# Side-chain edits to a minibinder against a bacterial DUF4286 family protein

The site on this bacterial DUF4286 family protein posed a mixed chemical problem. Along a helix and the adjoining loop and strand, nonpolar side chains lay among charged and polar ones. Covering such a surface displaces water from both, which rewards the burial of hydrocarbon but penalizes polar groups left without partners.

Target sequence: MVFYEVSVEVRADLATAFEQYMRDKHLPEIMATGCFVAIRFDQATETLYRTCYQAETLEDYDRYLSEHAADMRFDFMQHFPEGCTPSRLVFNELFTLKRVEKTDEKFF

Starting minibinder, 72 residues: MSEDERRFLEELYRFTERNFRRLAKRSGRSGPEDEAYARRLLRAWFRGYARQGLSREEVFSDVETLLRKRFR

Co-folded model of the target and the binder:
Amino acid sequence: MVFYEVSVEVRADLATAFEQYMRDKHLPEIMATGCFVAIRFDQATETLYRTCYQAETLEDYDRYLSEHAADMRFDFMQHFPEGCTPSRLVFNELFTLKRVEKTDEKFF
Amino acid sequence: MSEDERRFLEELYRFTERNFRRLAKRSGRSGPEDEAYARRLLRAWFRGYARQGLSREEVFSDVETLLRKRFR
Repeated sequence: MVFYEVSVEVRADLATAFEQYMRDKHLPEIMATGCFVAIRFDQATETLYRTCYQAETLEDYDRYLSEHAADMRFDFMQHFPEGCTPSRLVFNELFTLKRVEKTDEKFF
Repeated sequence: MSEDERRFLEELYRFTERNFRRLAKRSGRSGPEDEAYARRLLRAWFRGYARQGLSREEVFSDVETLLRKRFR
């Protein structure tokens, strides 16, 4: 798994519009590219947000960068020319621990 | 605005115009909607390139990519 993390500091008067844009347009359009298997949108403070895009493979992430990222940046900048400051990190998953419920396996 | 920043933006404008004219000519298509698109593109990058964390090279790359896709 590859995790692409975008954090955005948003000017307080834009926060409601930013959330609505992300929910209603930007993230659905990015999901529709087929490059990511999951997108998660989180809030840390009233003005700090994080989107985590989960790509199954590095190839899927690279395809997003080459085919779609410019369009998505352009659309974002047209809606928020000022007041939003993104930062970006890319992570390769090393491992995941999950709580596992015991299941009864039927051998017979 | 700094002199260096002004020079960059003038360079970006000329780059965009040259690529727009070249791609429009090769595709055989150009109209008011295409010119309006290029103006929106310039306005977006003119205002926000530094705040988006992009290098100047990434800005030129984005502009060229978007214009090529427009005239595809």

All structures, and all judgments of whether binding rose, fell or held, were computed rather than measured. Each candidate was made from the best design so far and compared with it; edits always refer to the binder.

## G48A

G48A, in helix 2, left a far weaker predicted binder. The glycine had only grazed target M77 and P81, and with alanine the complex could not be modelled reliably. The helix may have approached the target too closely here to admit even a methyl group.

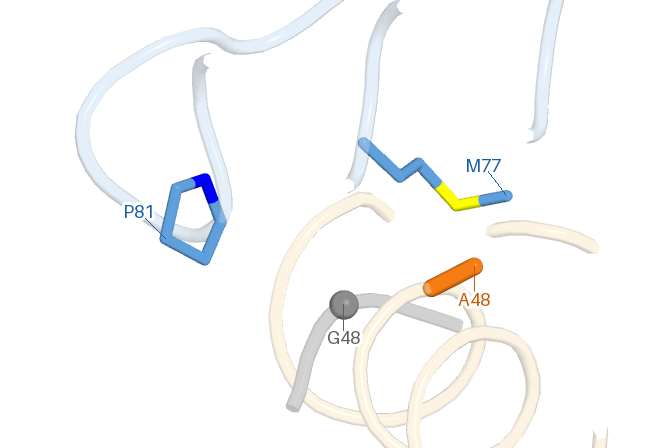
G48A beside target M77 and P81, with the old side chain gray, the new one orange and target residues blue. In every panel, a dashed line is a polar contact in that particular model; the text follows the consensus of the predictions, so the two can differ.

## E58Q

E58Q, in helix 3, was judged a gain for predicted binding and was carried forward. Glutamate had made no persistent contact, whereas glutamine rested against target R73. Its neutral amide may have been cheaper to bury, although the contacts did not explain why glutamate had failed to engage that arginine.

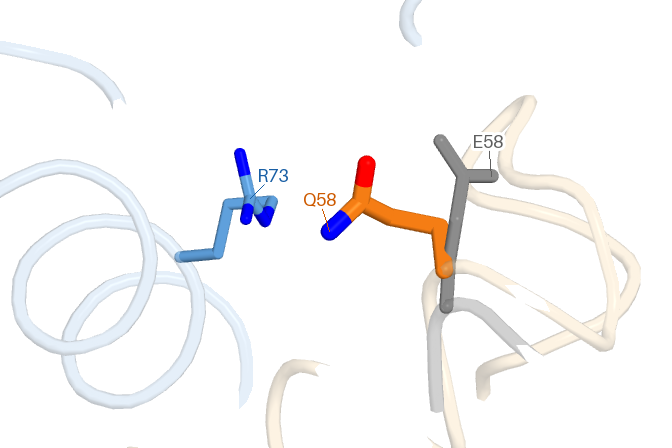
E58Q beside target R73.

## R40A and D62A

With R40A and D62A, predicted binding fell steeply, and no dependable complex emerged. Binder R40, in helix 2, had merely brushed target F74 and Q78, while binder D62, in helix 3, had lain against target A70 and formed a salt bridge with target R73. Losing that charge pair seemed the likelier cause, though the edits were not separated.

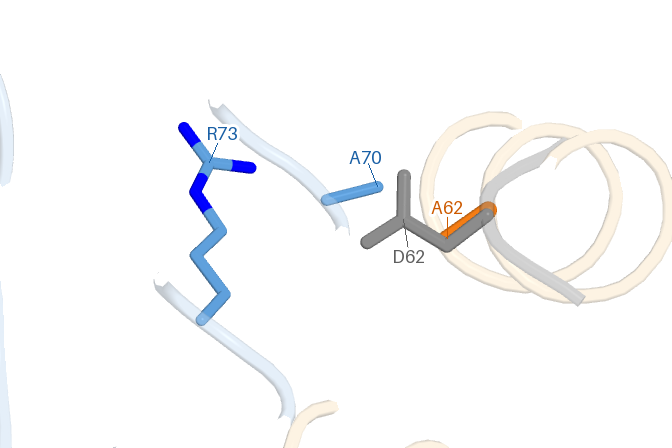
D62A beside target A70 and R73.

## Y37D, L41N, D62L and L66F

The Y37D, L41N, D62L and L66F variant was a much weaker predicted binder, with no reliable placement on the target. Binder Y37 and L41 in helix 2 and L66 in helix 3 had all met target F74. The candidate made the first two polar, enlarged the third and removed the acid paired with target R73; any of these could have contributed.

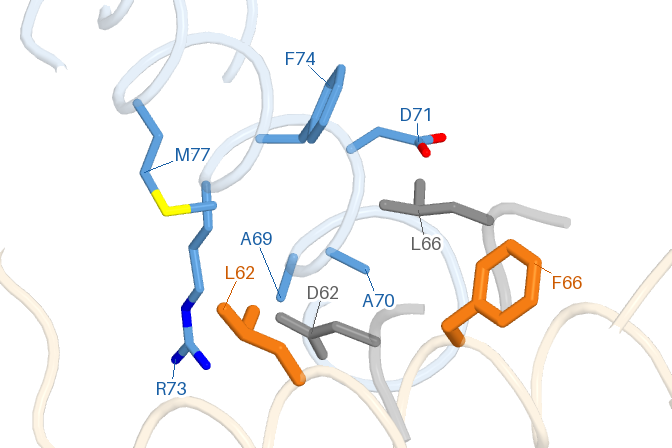
D62L and L66F near target A70, D71, R73 and F74.

## R47G

For the binder carrying R47G, in helix 2, predicted association was on par with the best design so far, and the edit was not kept. Arginine had touched target P81 and formed a salt bridge with target E82; glycine held neither contact. These interactions apparently added little, as is common for charge pairs that compete with water.

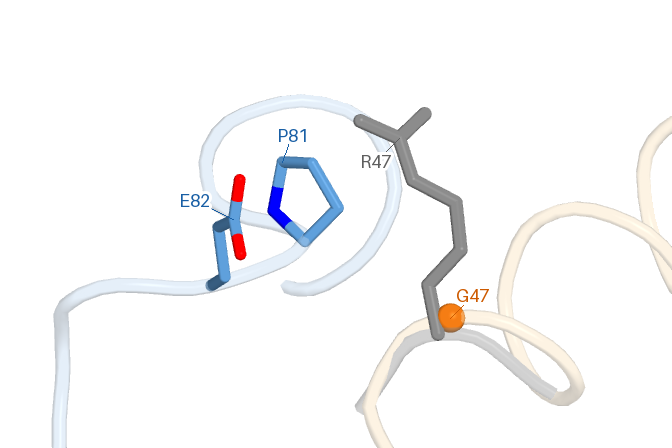
R47G beside target P81 and E82.

## W45F

W45F, in helix 2, left a stronger predicted binder and was retained. Tryptophan had contacted target M77, whereas phenylalanine reached target F74 as well, suggesting that the smaller ring fitted better.

Neighbouring contacts also shifted. Binder Q52 exchanged its packing against target F76 and M77 for a hydrogen bond to the backbone of target F80, binder L54 reached target M77, and binder R47 lost its salt bridge.

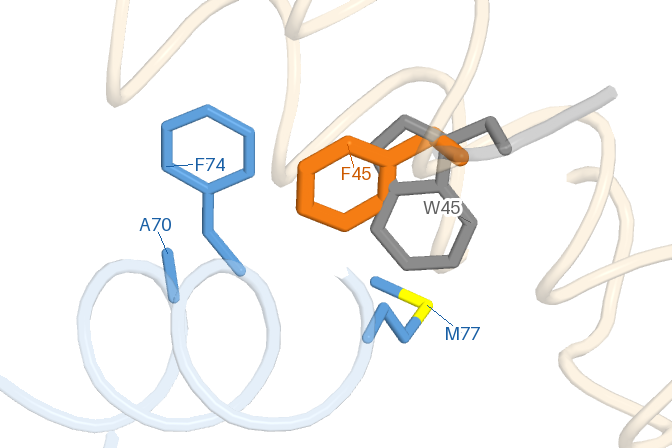
W45F beside target A70, F74 and M77.

## D62S

D62S amounted to a large loss for predicted binding, leaving no trustworthy complex. Serine remained small and polar but lacked the charge that had paired with target R73. Because this edit stood alone, it gave the clearest evidence that the aspartate mattered, probably through its salt bridge.

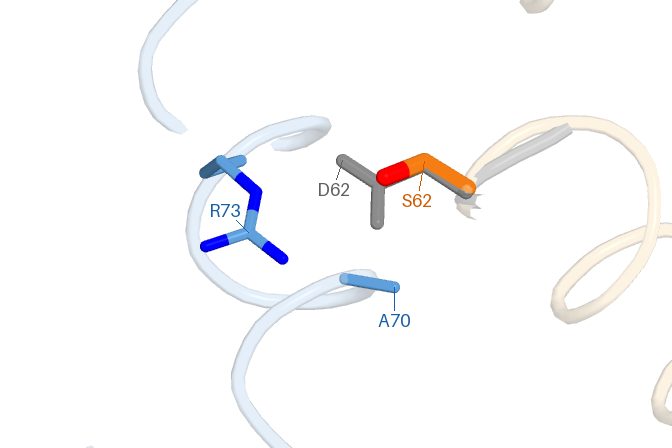
D62S laid onto the earlier design's pose, beside target A70 and R73.

## Y37L, R40Q, L41K and R47G

With Y37L, R40Q, L41K and R47G, predicted binding dropped sharply, and the binder could not be placed with confidence. R47G had been neutral in an earlier background. The lost aromatic ring at binder position 37 and the new charge at 41, both next to target F74, were more plausible causes, but neither was isolated.

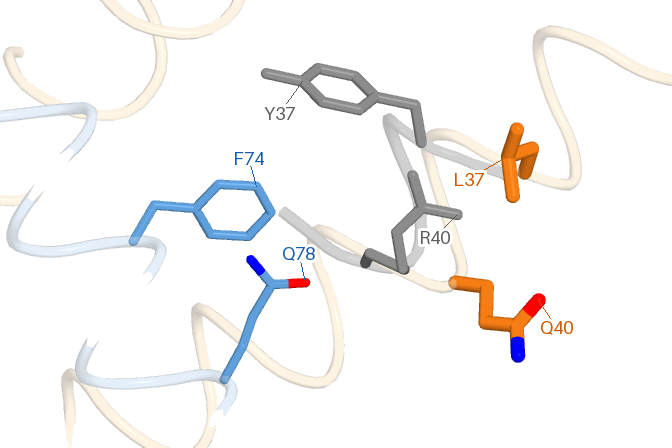
R40Q and Y37L laid onto the earlier design's pose, beside target F74 and Q78.

## Y37T, R40L, L41V and L54M

The Y37T, R40L, L41V and L54M variant was predicted to bind far more weakly, and its bound arrangement was uncertain. Shorter, β-branched residues at binder positions 37 and 41 may have uncovered target F74 or destabilized helix 2. Their effects could not be separated from those of R40L or of L54M, in the binder loop near target M77.

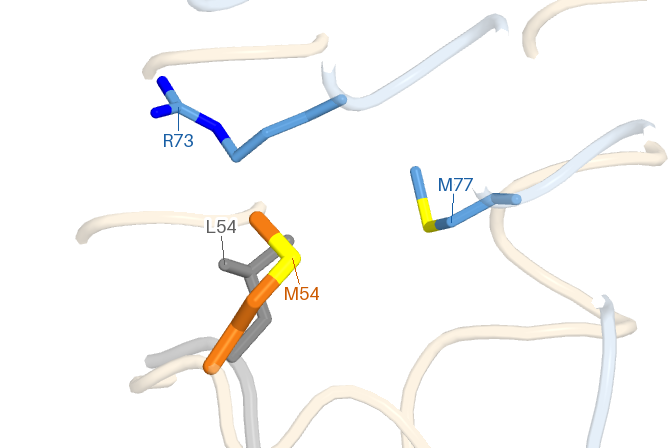
L54M beside target R73 and M77.

## R40L and A44V

For the binder carrying R40L and A44V, both in helix 2, predicted association was favored over the best design so far, and the pair was kept. Leucine settled against target F74, which arginine had only skimmed. Valine preserved alanine's contact with that ring and extended to target M77 and Q78. Fuller nonpolar coverage probably helped, though neither edit could be credited alone.

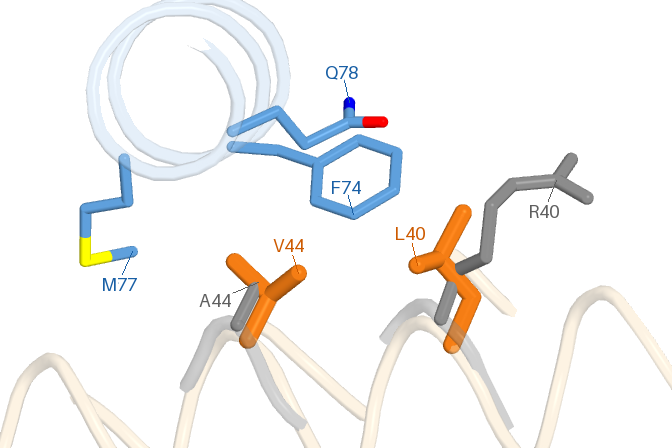
A44V and R40L beside target F74, M77 and Q78.

## V44L

V44L left a weaker predicted binder, so valine stayed. Both side chains met target F74, M77 and Q78, and the contacts therefore did not explain the loss. The space may have suited compact valine better than the longer leucine.

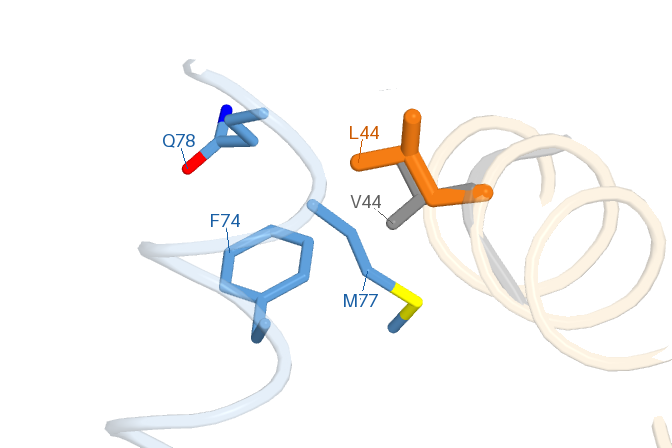
V44L beside target F74, M77 and Q78.

## L41W, R51M, Q52M and L54E

Together, L41W, R51M, Q52M and L54E were a large loss for predicted binding. Tryptophan still met target F74, but binder Y37 no longer did. Binder M51 lay against target E82, while binder M52 gained target F76 and M77 at the expense of the backbone hydrogen bond to target F80. Binder E54 traded target M77 for a salt bridge with target R88. The new contacts apparently failed to compensate for those surrendered.

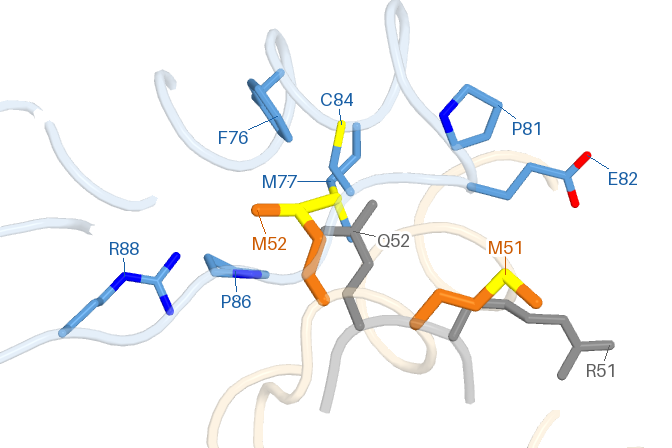
Q52M and R51M near target F76, M77, E82 and P86.

## Q52Y

With Q52Y, in helix 2, predicted binding stayed level, and the edit was not adopted. Tyrosine preserved glutamine's contact with target P86 and its hydrogen bond to the target F80 backbone, and added target F76, M77 and C84. Binder L54 also reached target R73. The broader footprint brought no clear benefit, for reasons the contacts did not reveal.

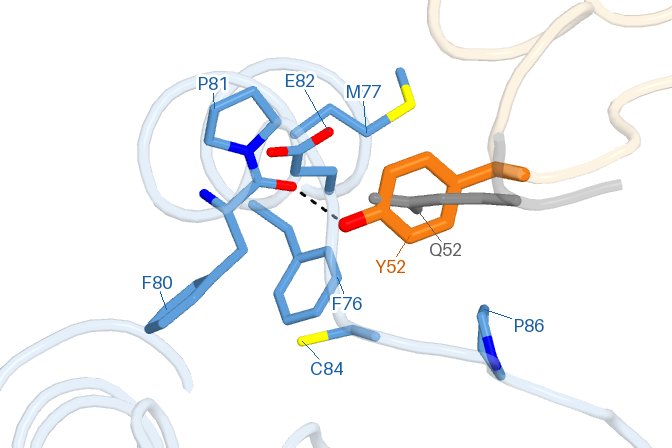
Q52Y among target F76, M77, F80, C84 and P86.

## Y37E, L40Y, R47M and Q58L

The Y37E, L40Y, R47M and Q58L variant was a far weaker predicted binder. Binder Y40 stayed on target F74 and hydrogen-bonded to target Q78, and binder L58 still met target R73. However, binder E37 scarcely reached target F74, binder M47 only grazed target P81, and binder V44 lost target Q78. Replacing an aromatic neighbour of target F74 with an acid was one plausible cause.

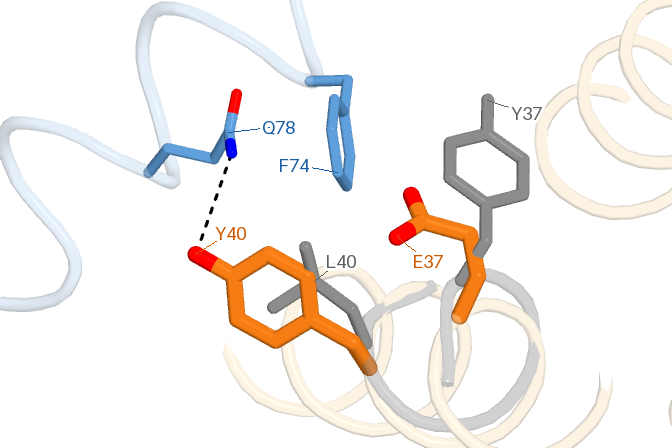
L40Y and Y37E beside target F74 and Q78.

## L41F, R47W, T65F and L66R

For the binder carrying L41F, R47W, T65F and L66R, predicted association was strongly disfavored, with no credible complex. In helix 3, binder T65 had touched target A70, and binder L66 had fitted against target A70, D71 and F74. Every replacement was larger, so crowding may have compounded the cost of burying arginine.

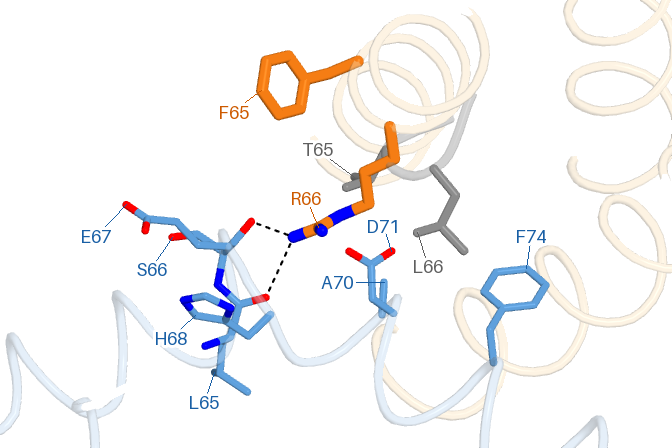
L66R and T65F near target E67, A70, D71 and F74.

## R47K and L66R

R47K and L66R left a much weaker predicted binder that could not be reliably positioned. Lysine conserved the charge at binder position 47, which had earlier tolerated even glycine. Suspicion therefore fell on L66R, which put a long, charged side chain where leucine had covered target A70 and F74.

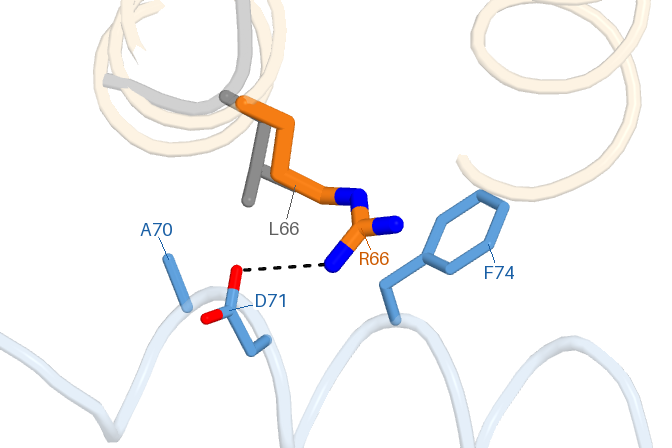
L66R beside target A70, D71 and F74.

## D62Y and L66Y

D62Y with L66Y was judged a severe loss for predicted binding, and no convincing complex was obtained. The candidate removed the salt bridge to target R73 and introduced bulky rings where aspartate and leucine had met target A70. Lost charge pairing, crowding or both could have been responsible.

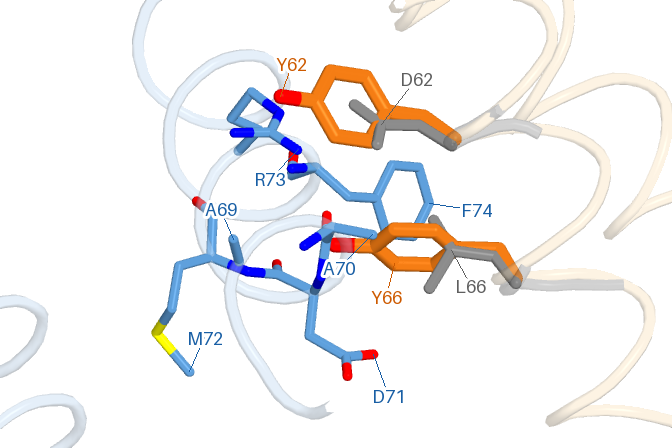
L66Y and D62Y laid onto the earlier design's pose, near target A70, D71, R73 and F74.

## L40E, R51N, Q52Y and L54M

With L40E, R51N, Q52Y and L54M, predicted binding rose, and all were kept. Binder E40 maintained contact with target F74, presumably through its methylene groups, and added a hydrogen bond to target Q78. Where arginine had made only glancing contact, binder N51 hydrogen-bonded to the target P81 backbone and rested against target E82.

Binder Y52 again spread over target F76, M77, C84 and P86 while bonding to the target F80 backbone. Binder M54 stayed on target M77, and binder Q58 lost target R73. Since Q52Y alone had been neutral, the gain probably required at least one of its companions.

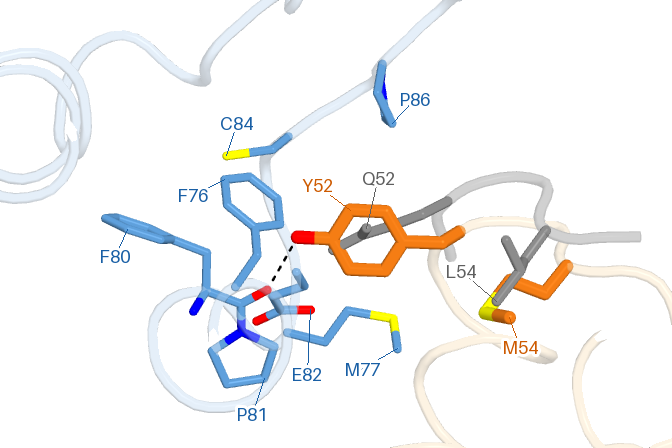
Q52Y and L54M near target F76, M77, F80, C84 and P86.

## The accumulated edits and the target's preferences

The best design overall carried L40E (originally R40), A44V, W45F, R51N, Q52Y, L54M and E58Q. It was predicted to bind far better than the starting design, through a confidently modelled interface.

Final sequence: MSEDERRFLEELYRFTERNFRRLAKRSGRSGPEDEAYARELLRVFFRGYANYGMSREQVFSDVETLLRKRFR

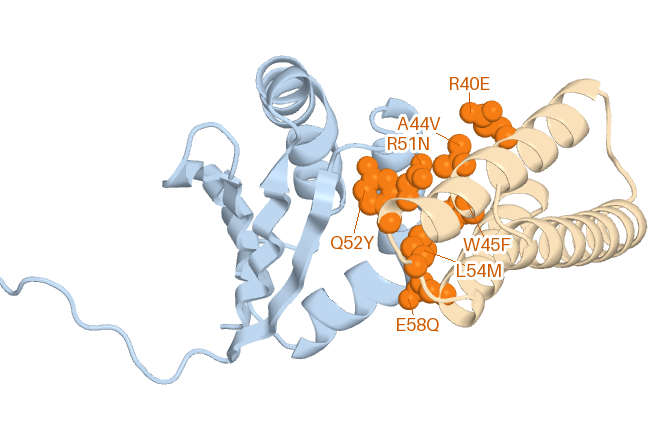
The final complex, with the target pale blue, the binder pale orange and side chains that differ from the start as orange spheres.

The predictions favored a closely fitted nonpolar surface over target F74 and M77, supplied by binder Y37, L41, V44, F45, M54 and L66. Size mattered: valine surpassed leucine at binder position 44, phenylalanine surpassed tryptophan at 45, and glycine far surpassed alanine at 48. Beside this patch, they favored binder D62 opposite target R73. Binder K69 paired with target D71 but was never varied.

Around that core, the preferred design offered hydrogen-bonding side chains at binder positions 40, 51 and 52 to target Q78 and the target loop backbone, while position 47 appeared permissive. The predictions argued against replacing binder D62 or enlarging binder G48 or V44. Less directly, through combined edits, they also disfavored shortening or charging binder positions 37 and 41, and adding bulk or charge at 66.